How does a small helical binder grip a surface that mixes oily side chains, backbone exposed at glycines, and charges of both signs? That is the problem at this mostly helical site on an Hpt domain-containing protein from a Gammaproteobacteria bacterium.

Target sequence: MTEFSGGDDPILRELLPGYLARREEELKMLDEALKNKDFSTLRTIGHNLFGSGGAYGLIRVSELGRQLEVAAQQADSEEIQSTIQQMREFLSNLSI

Starting minibinder, 94 residues: SDEERQLRLFLRLLERQLKKFAKAADSDEGDDDEAENEISTILNMIEDFLADHKDQVDLVEAIFKRPLDGESSGSFRELQDAADGIFRPRRKRR

Predicted starting complex, target first:
């Protein structure tokens, strides 16, 4: 497993476990929202990921958040599913 | 306590983002997209943190507003107005 290294910032190192735990729980919400075709929830979560990811030094989270937000705005279920899977793989490979 | 430590560290991270916003907002280079992105970042990191720390809303709001006190530029006003939605997420009719 790869340890987080988006900068050796002590503040981010202390805060990141909580941020990532919230992202792990959020995957369940994303899966459920997609099953229910709840594009409004998917768009909102995507927007929040886009804004918060960069602040925590996780550019990939921010990128996936924007990708999710755009796909939800277009009701593109296939792209939404792909984006959720990319986030799942990113989180599973990230170690802190 | 660990919760107090997490709050203190979060507030330091928030202050860092506020400094980035102030720099972007004061730039004569005219990068309004950068300032707007920093507003979005600040709002979303606050919202994300408070989702897991709901008992800290009033304290975070008080500290968030302290660095902006006495600042009246349009960009800082815009940030304050947008943040009201986070600190007061439900608008009751009465």
């Amino acid at each position: 497993m790869t340890e987080f290294s988006g900068g050796d910032d002590p503040i981010l190192r202390e805060l990141l476990p909580g941020y990532l735990a919230r992202r792990e729980e959020e995957l369940k919400m994303l899966d459920e929202a997609l099953k229910n075709k709840d594009f409004s929830t998917l768009r909102t979560i995507g927007h929040n990921l886009f804004g918060s990811g960069g602040a925590y030094g996780l550019i990939r989270v921010s990128e996936l958040g924007r990708q999710l937000e755009v796909a939800a705005q277009q009701a593109d279920s296939e792209e939404i599913q792909s984006t959720i899977q990319q986030m799942r793989e990113f989180l599973s490979n990230l170690s802190i | 306590s660990d919760e107090e430590r997490q709050l203190r560290l979060f507030l330091r991270l928030l202050e860092r983002q506020l400094k980035k916003f102030a720099k972007a907002a004061d730039s004569d280079e005219g990068d309004d997209d950068e300032a707007e992105n920093e507003i979005s970042t600040i709002l979303n990191m606050i919202e994300d943190f408070l989702a897991d720390h709901k008992d800290q809303v009033d304290l975070v709001e008080a500290i968030f507003k302290r660095p902006l006190d006495g600042e009246s530029s349009g960009s800082f006003r815009e940030l304050q107005d947008a943040a009201d939605g986070i600190f007061r997420p439900r608008r009751k009719r009465r």

All structures and effects on binding here are computed predictions, not laboratory measurements. Each variant is built from and compared with the parent sequence, the best design so far. Target residues are marked as such; all others belong to the binder.

Problem: Where does F10Y/E47R/D52E stand relative to the parent sequence in predicted binding?

Solution: Far behind. In the parent, F10 on helix 1 grazes target L15 and Y56, while on helix 2 E47 grazes target N48 and D52 rests against target R22. The variant cannot be placed reliably, so contacts cannot identify the harmful change.

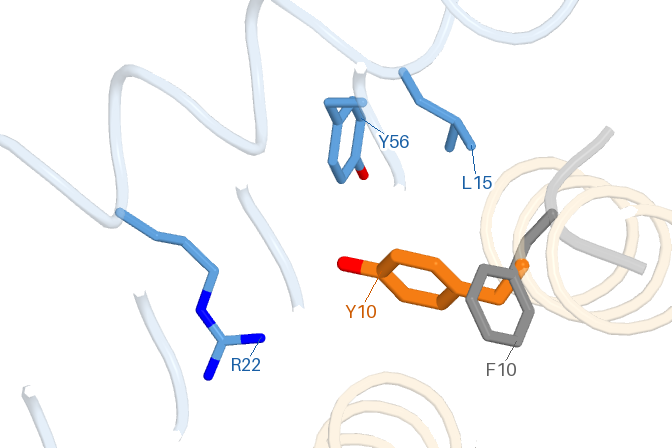
F10Y near target L15, R22 and Y56, with the old side chain gray, the new one orange and target residues blue. Throughout, dashed lines are the polar contacts of just the one model drawn; the text follows the consensus of the predictions, so the two can differ.

Problem: Is L13N/R16H/S40F expected to strengthen, weaken or preserve binding?

Solution: Weaken it greatly, by this estimate. No dependable pose emerges. Polar asparagine probably suits the hydrophobic patch of target L12, L15 and Y56 less than L13 does, and histidine is unlikely to keep R16's salt bridge to target D9. F40 may also crowd target H47 and G51.

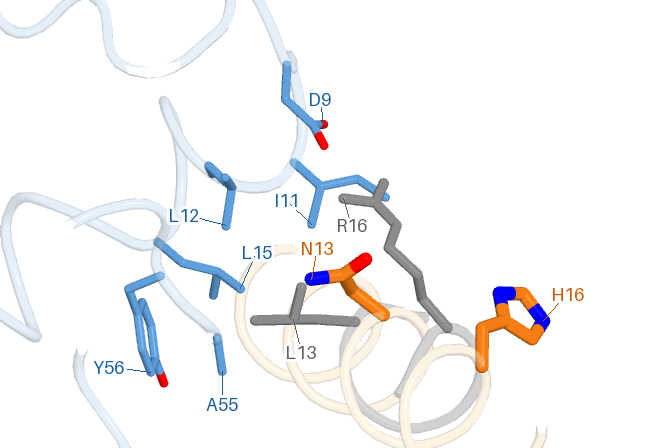
L13N/R16H laid onto the parent's pose, with target D9, L12, L15 and Y56.

Problem: Is the R12K variant predicted to bind less well than the parent sequence?

Solution: No, about as well. Both long, positively charged side chains lie against target I11 from helix 1, apparently doing the same job. The parent keeps R12.

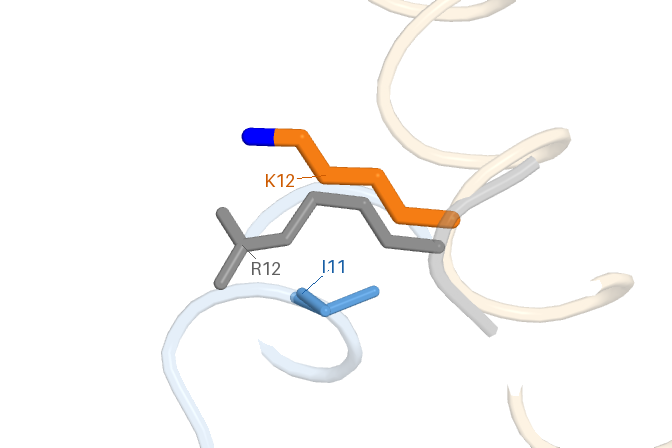
R12K beside target I11.

Problem: Which bin fits the prediction for N44S/M45I/E47D: stronger binder, weaker binder or no change?

Solution: Essentially no change. On helix 2, S44 touches target N48 and S52 but lacks N44's hydrogen bond to the backbone of target H47. Position 45 trades target A55 for target S52 and Y56, and D47 makes no lasting contact. Gains and losses may cancel, and the parent stays.

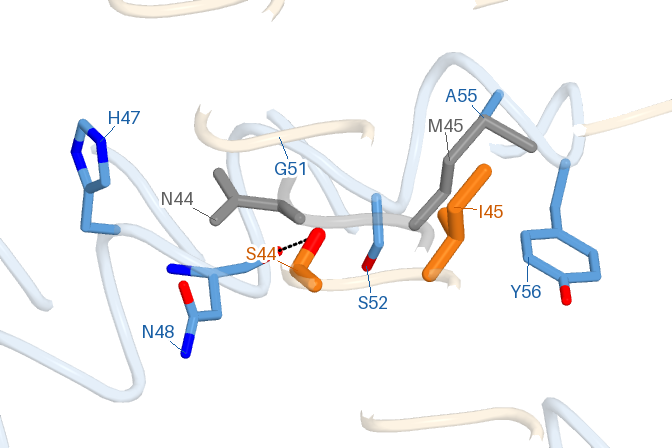
N44S/M45I with target H47, N48, S52, A55 and Y56.

Problem: Where does the prediction place N37Y relative to the parent sequence?

Solution: Ahead. N37 on helix 2 has no steady partner, whereas tyrosine lies against target F50 and G51 and hydrogen-bonds to that glycine's backbone. Glycine leaves room for a ring, which plausibly outweighs the contacts lost by N44 and D48. N37Y is carried forward.

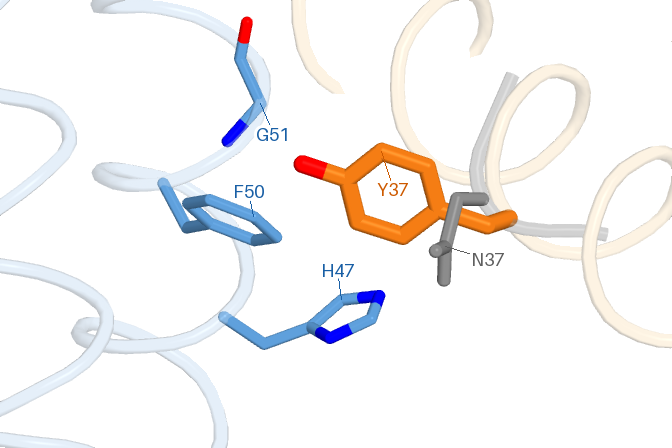
N37Y with target H47, F50 and G51, the old binder laid onto the new pose.

Problem: What is your best estimate: does D52A strengthen, weaken or preserve binding?

Solution: Weakens it, by the computed estimate. Alanine still touches target R22 but cannot form the salt bridge D52 makes in this parent, so the missing charge is the likely cost. D52 stays.

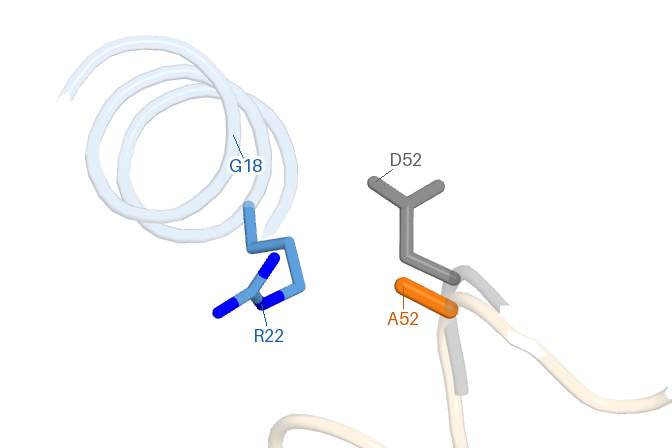
D52A near target G18 and R22.

Problem: Is L9Y/L13F/T41K modelled to bind less well than the parent sequence?

Solution: No, far better. Y9 keeps leucine's contacts with target I11, E14 and L15, and F13 adds target I11 to its patch. K41 extends across target G51, G54 and A55, where threonine meets only the first. Y37 gains a hydrogen bond to target S62, although the bonds from S40 to target H47 and from D52 to target R22 disappear. Broader nonpolar coverage may explain the gain, but no single change can be credited. All three are carried forward.

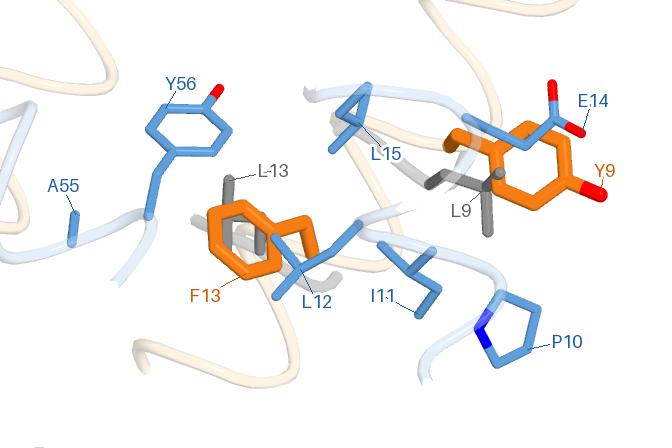
L9Y/L13F with target I11, L12, E14, L15 and Y56.

Problem: How would you sort F10Q/F13H/D52E: stronger binder, weaker binder or no change?

Solution: A much weaker binder, as predicted. There is no trustworthy pose to inspect, but making two phenylalanines more polar beside target L15 and Y56 probably erodes hydrophobic packing. The role of D52E is unresolved.

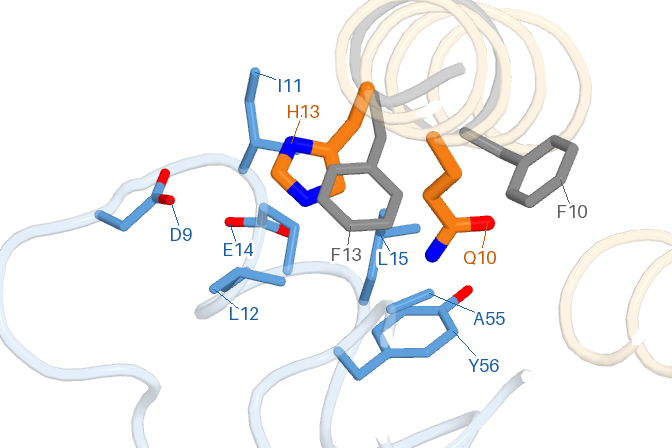
F10Q/F13H laid onto the parent's pose, with target I11, L12, L15 and Y56.

Problem: Where does K54P stand against the parent sequence in modelled binding?

Solution: Far behind. The pose becomes uncertain, yet K54 sits in a loop with no stable target contact, so contacts offer no explanation. Proline may distort the backbone after helix 2.

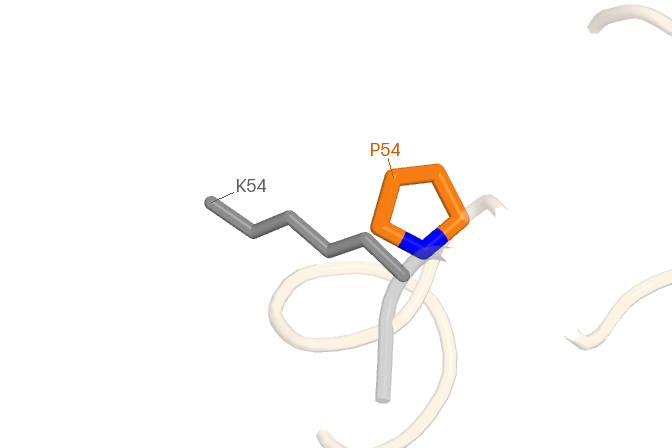
K54P laid onto the parent's pose, with no target residue near enough to draw.

Problem: Would you expect Q17H/K41I/E47A to strengthen, weaken or preserve binding?

Solution: Weaken it sharply, by this estimate. H17 on helix 1 settles against target A55, but the shorter, branched I41 loses target G54 and A55. A47 no longer brushes target N48, and Y37 loses its bond to target S62. Lysine's reach may matter, though it is not tested alone.

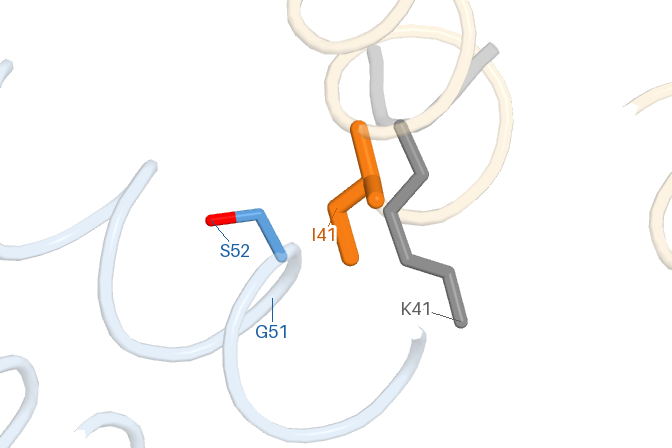
K41I with target G51 and S52, the old binder laid onto the new pose.

Problem: Is Y9L/K41S/E47D expected to bind less well than the parent sequence?

Solution: Yes, far less well. L9 keeps target I11 and E14 but loses target L15, S41 only skims target G51 and S52, and D47 has no steady partner. The bond from Y37 to target S62 again vanishes. Smaller side chains seem to leave the site poorly covered.

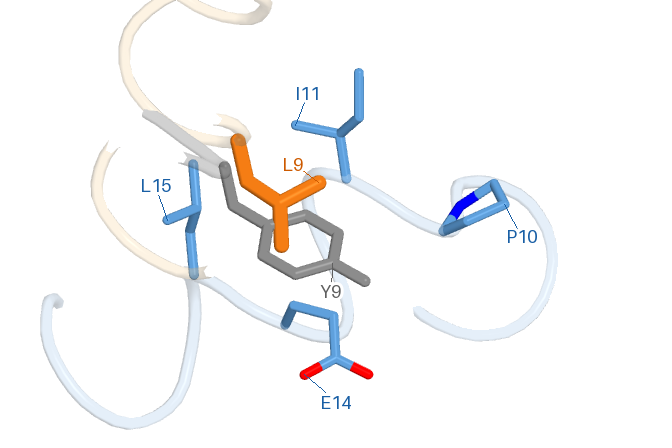
Y9L with target P10, I11, E14 and L15.

Problem: Where does S40T/N44A/M45I belong: stronger binder, weaker binder or no change?

Solution: Stronger binder, by prediction. T40 presses against target H47 and F50, where serine makes only glancing contacts. A44 gives up target H47 and a hydrogen bond but still fits against target N48, G51 and S52. Position 45 again moves from target A55 to target S52 and Y56. Helix 2 may now fit more snugly, and all three changes are carried forward.

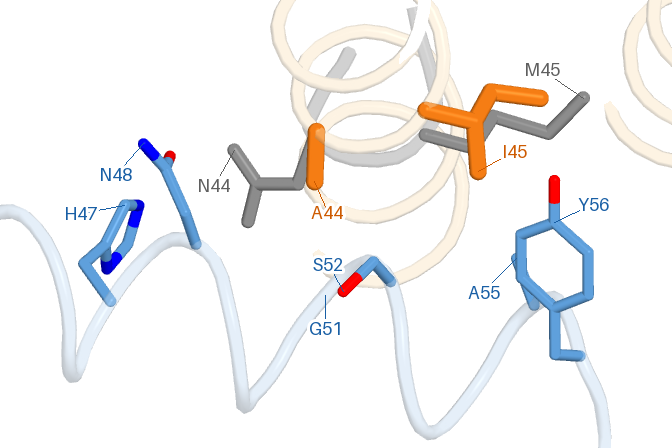
N44A/M45I with target N48, G51, S52, A55 and Y56.

Problem: Where does R5K/F13Y/I45F stand relative to the parent sequence in computed binding?

Solution: Far behind. The binder shifts, and K5 on helix 1 lacks R5's salt bridge to target E14. Y13 leaves the hydrophobic patch and just grazes target E3, while F45 takes over target L12, L15 and Y56. The cost of burying a hydroxyl at 13, or the extra bulk at 45, could drive this shift.

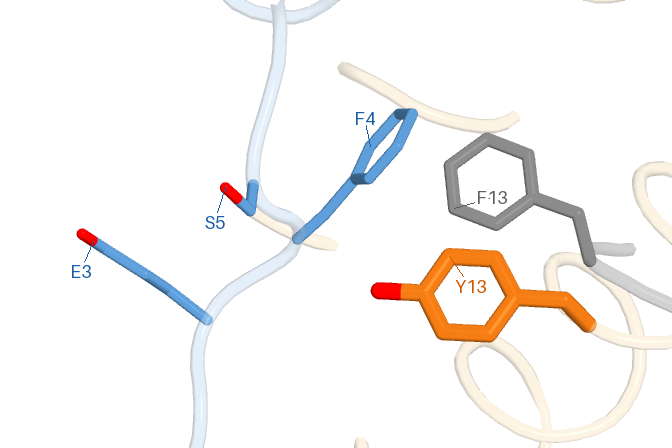
F13Y with target E3, F4 and S5, the old binder laid onto the new pose.

Problem: In the current parent sequence, is K54P estimated to strengthen, weaken or preserve binding?

Solution: Weaken it greatly, as before. This time the binder adopts a different pose. Neither residue contacts the target steadily, again suggesting an indirect effect through the loop.

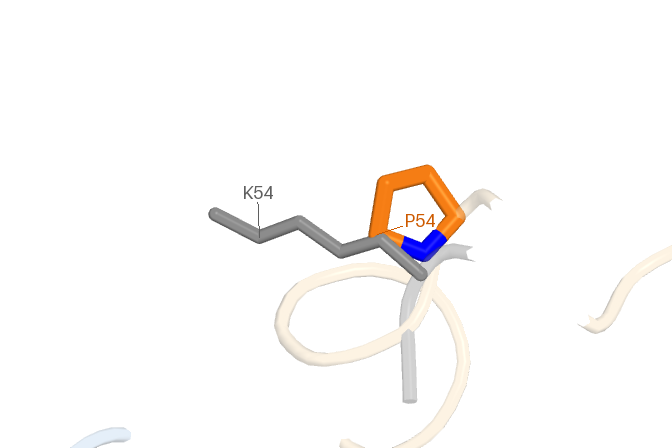
K54P with the old binder laid onto the new pose and no target residue near enough to draw.

Problem: Is Y9R/A44I/E47W predicted to bind less well than the parent sequence?

Solution: Yes, much less well. Without a reliable pose, the reasons are tentative. Arginine replaces a ring with a charge beside target I11 and L15, isoleucine may overfill alanine's space at target G51 and S52, and tryptophan adds bulk near target N48.

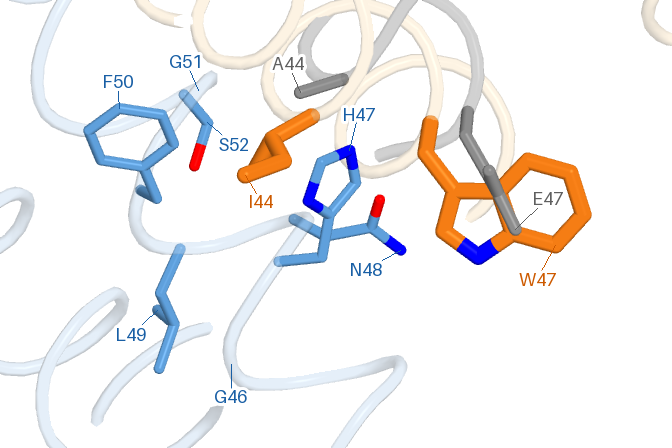
A44I/E47W laid onto the parent's pose, with target H47, N48, G51 and S52.

Problem: Which bin takes T40S: stronger binder, weaker binder or no change?

Solution: Weaker binder, as modelled. Threonine sits against target H47 and F50, whereas serine merely brushes target H47 and G51. This reversal isolates one methyl group, suggesting that its packing contributes to the earlier gain. T40 stays.

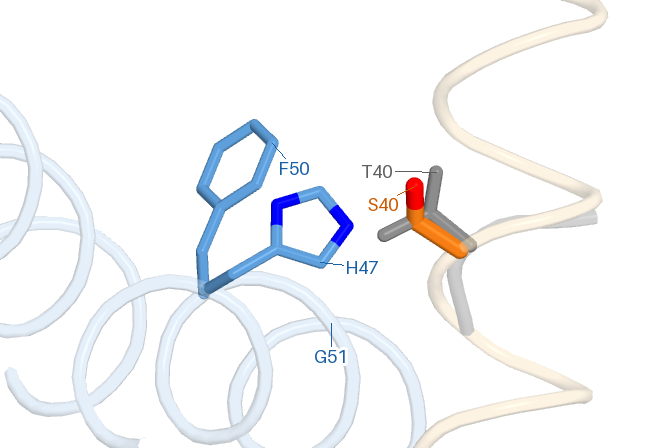
T40S with target H47, F50 and G51.

Problem: Where does R5Y/F13D/A44P stand against the parent sequence in predicted binding?

Solution: Far behind. No credible pose results, and each change is suspect. Tyrosine cannot form a salt bridge with target E14, aspartate brings charge to the hydrophobic patch, and proline may kink helix 2.

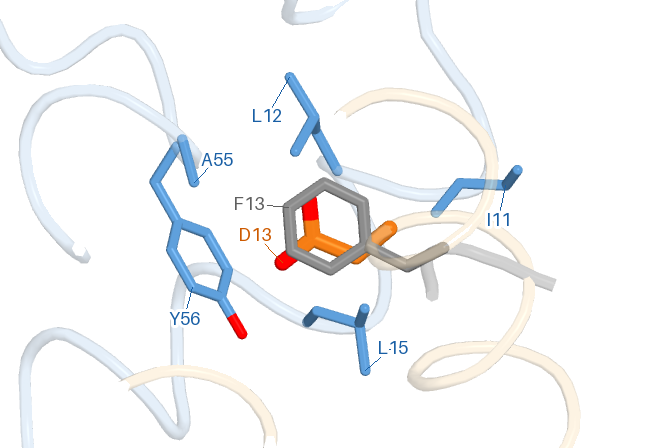
F13D laid onto the parent's pose, with target I11, L12, L15, A55 and Y56.

The best design carries L9Y/L13F/N37Y/S40T/T41K/N44A/M45I. It is predicted to bind far better than the start, with a confidently modelled interface.

Final sequence: SDEERQLRYFLRFLERQLKKFAKAADSDEGDDDEAEYEITKILAIIEDFLADHKDQVDLVEAIFKRPLDGESSGSFRELQDAADGIFRPRRKRR

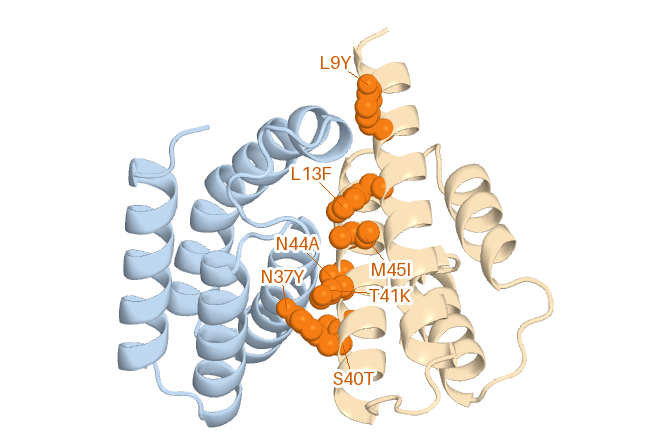
The final complex, with the target pale blue, the binder pale orange and side chains that differ from the start as orange spheres.

On helix 1, the predictions favor aromatic side chains over the hydrophobic patch, adopted together as Y9 against target I11, E14 and L15, and F13 among target I11, L12, L15, A55 and Y56. On helix 2, they favor tyrosine at 37 reaching target F50 and S62, and threonine at 40 against target H47 and F50, both supported by single changes. Grouped changes point to a long side chain at 41 across target G51, G54 and A55, a small one at 44, and a medium-sized hydrophobic one at 45.

Around this core, the favored design matches charges: R5 with target E14, R16 with target D9, D48 with target R22 and R23, and D52 near target R22. Position 12 accepts arginine or lysine. The predictions argue against proline at 54 and alanine at 52 and, less directly, against polar groups at 10 or 13, shorter side chains at 41, bulk at 44 or 45, and proline within helix 2.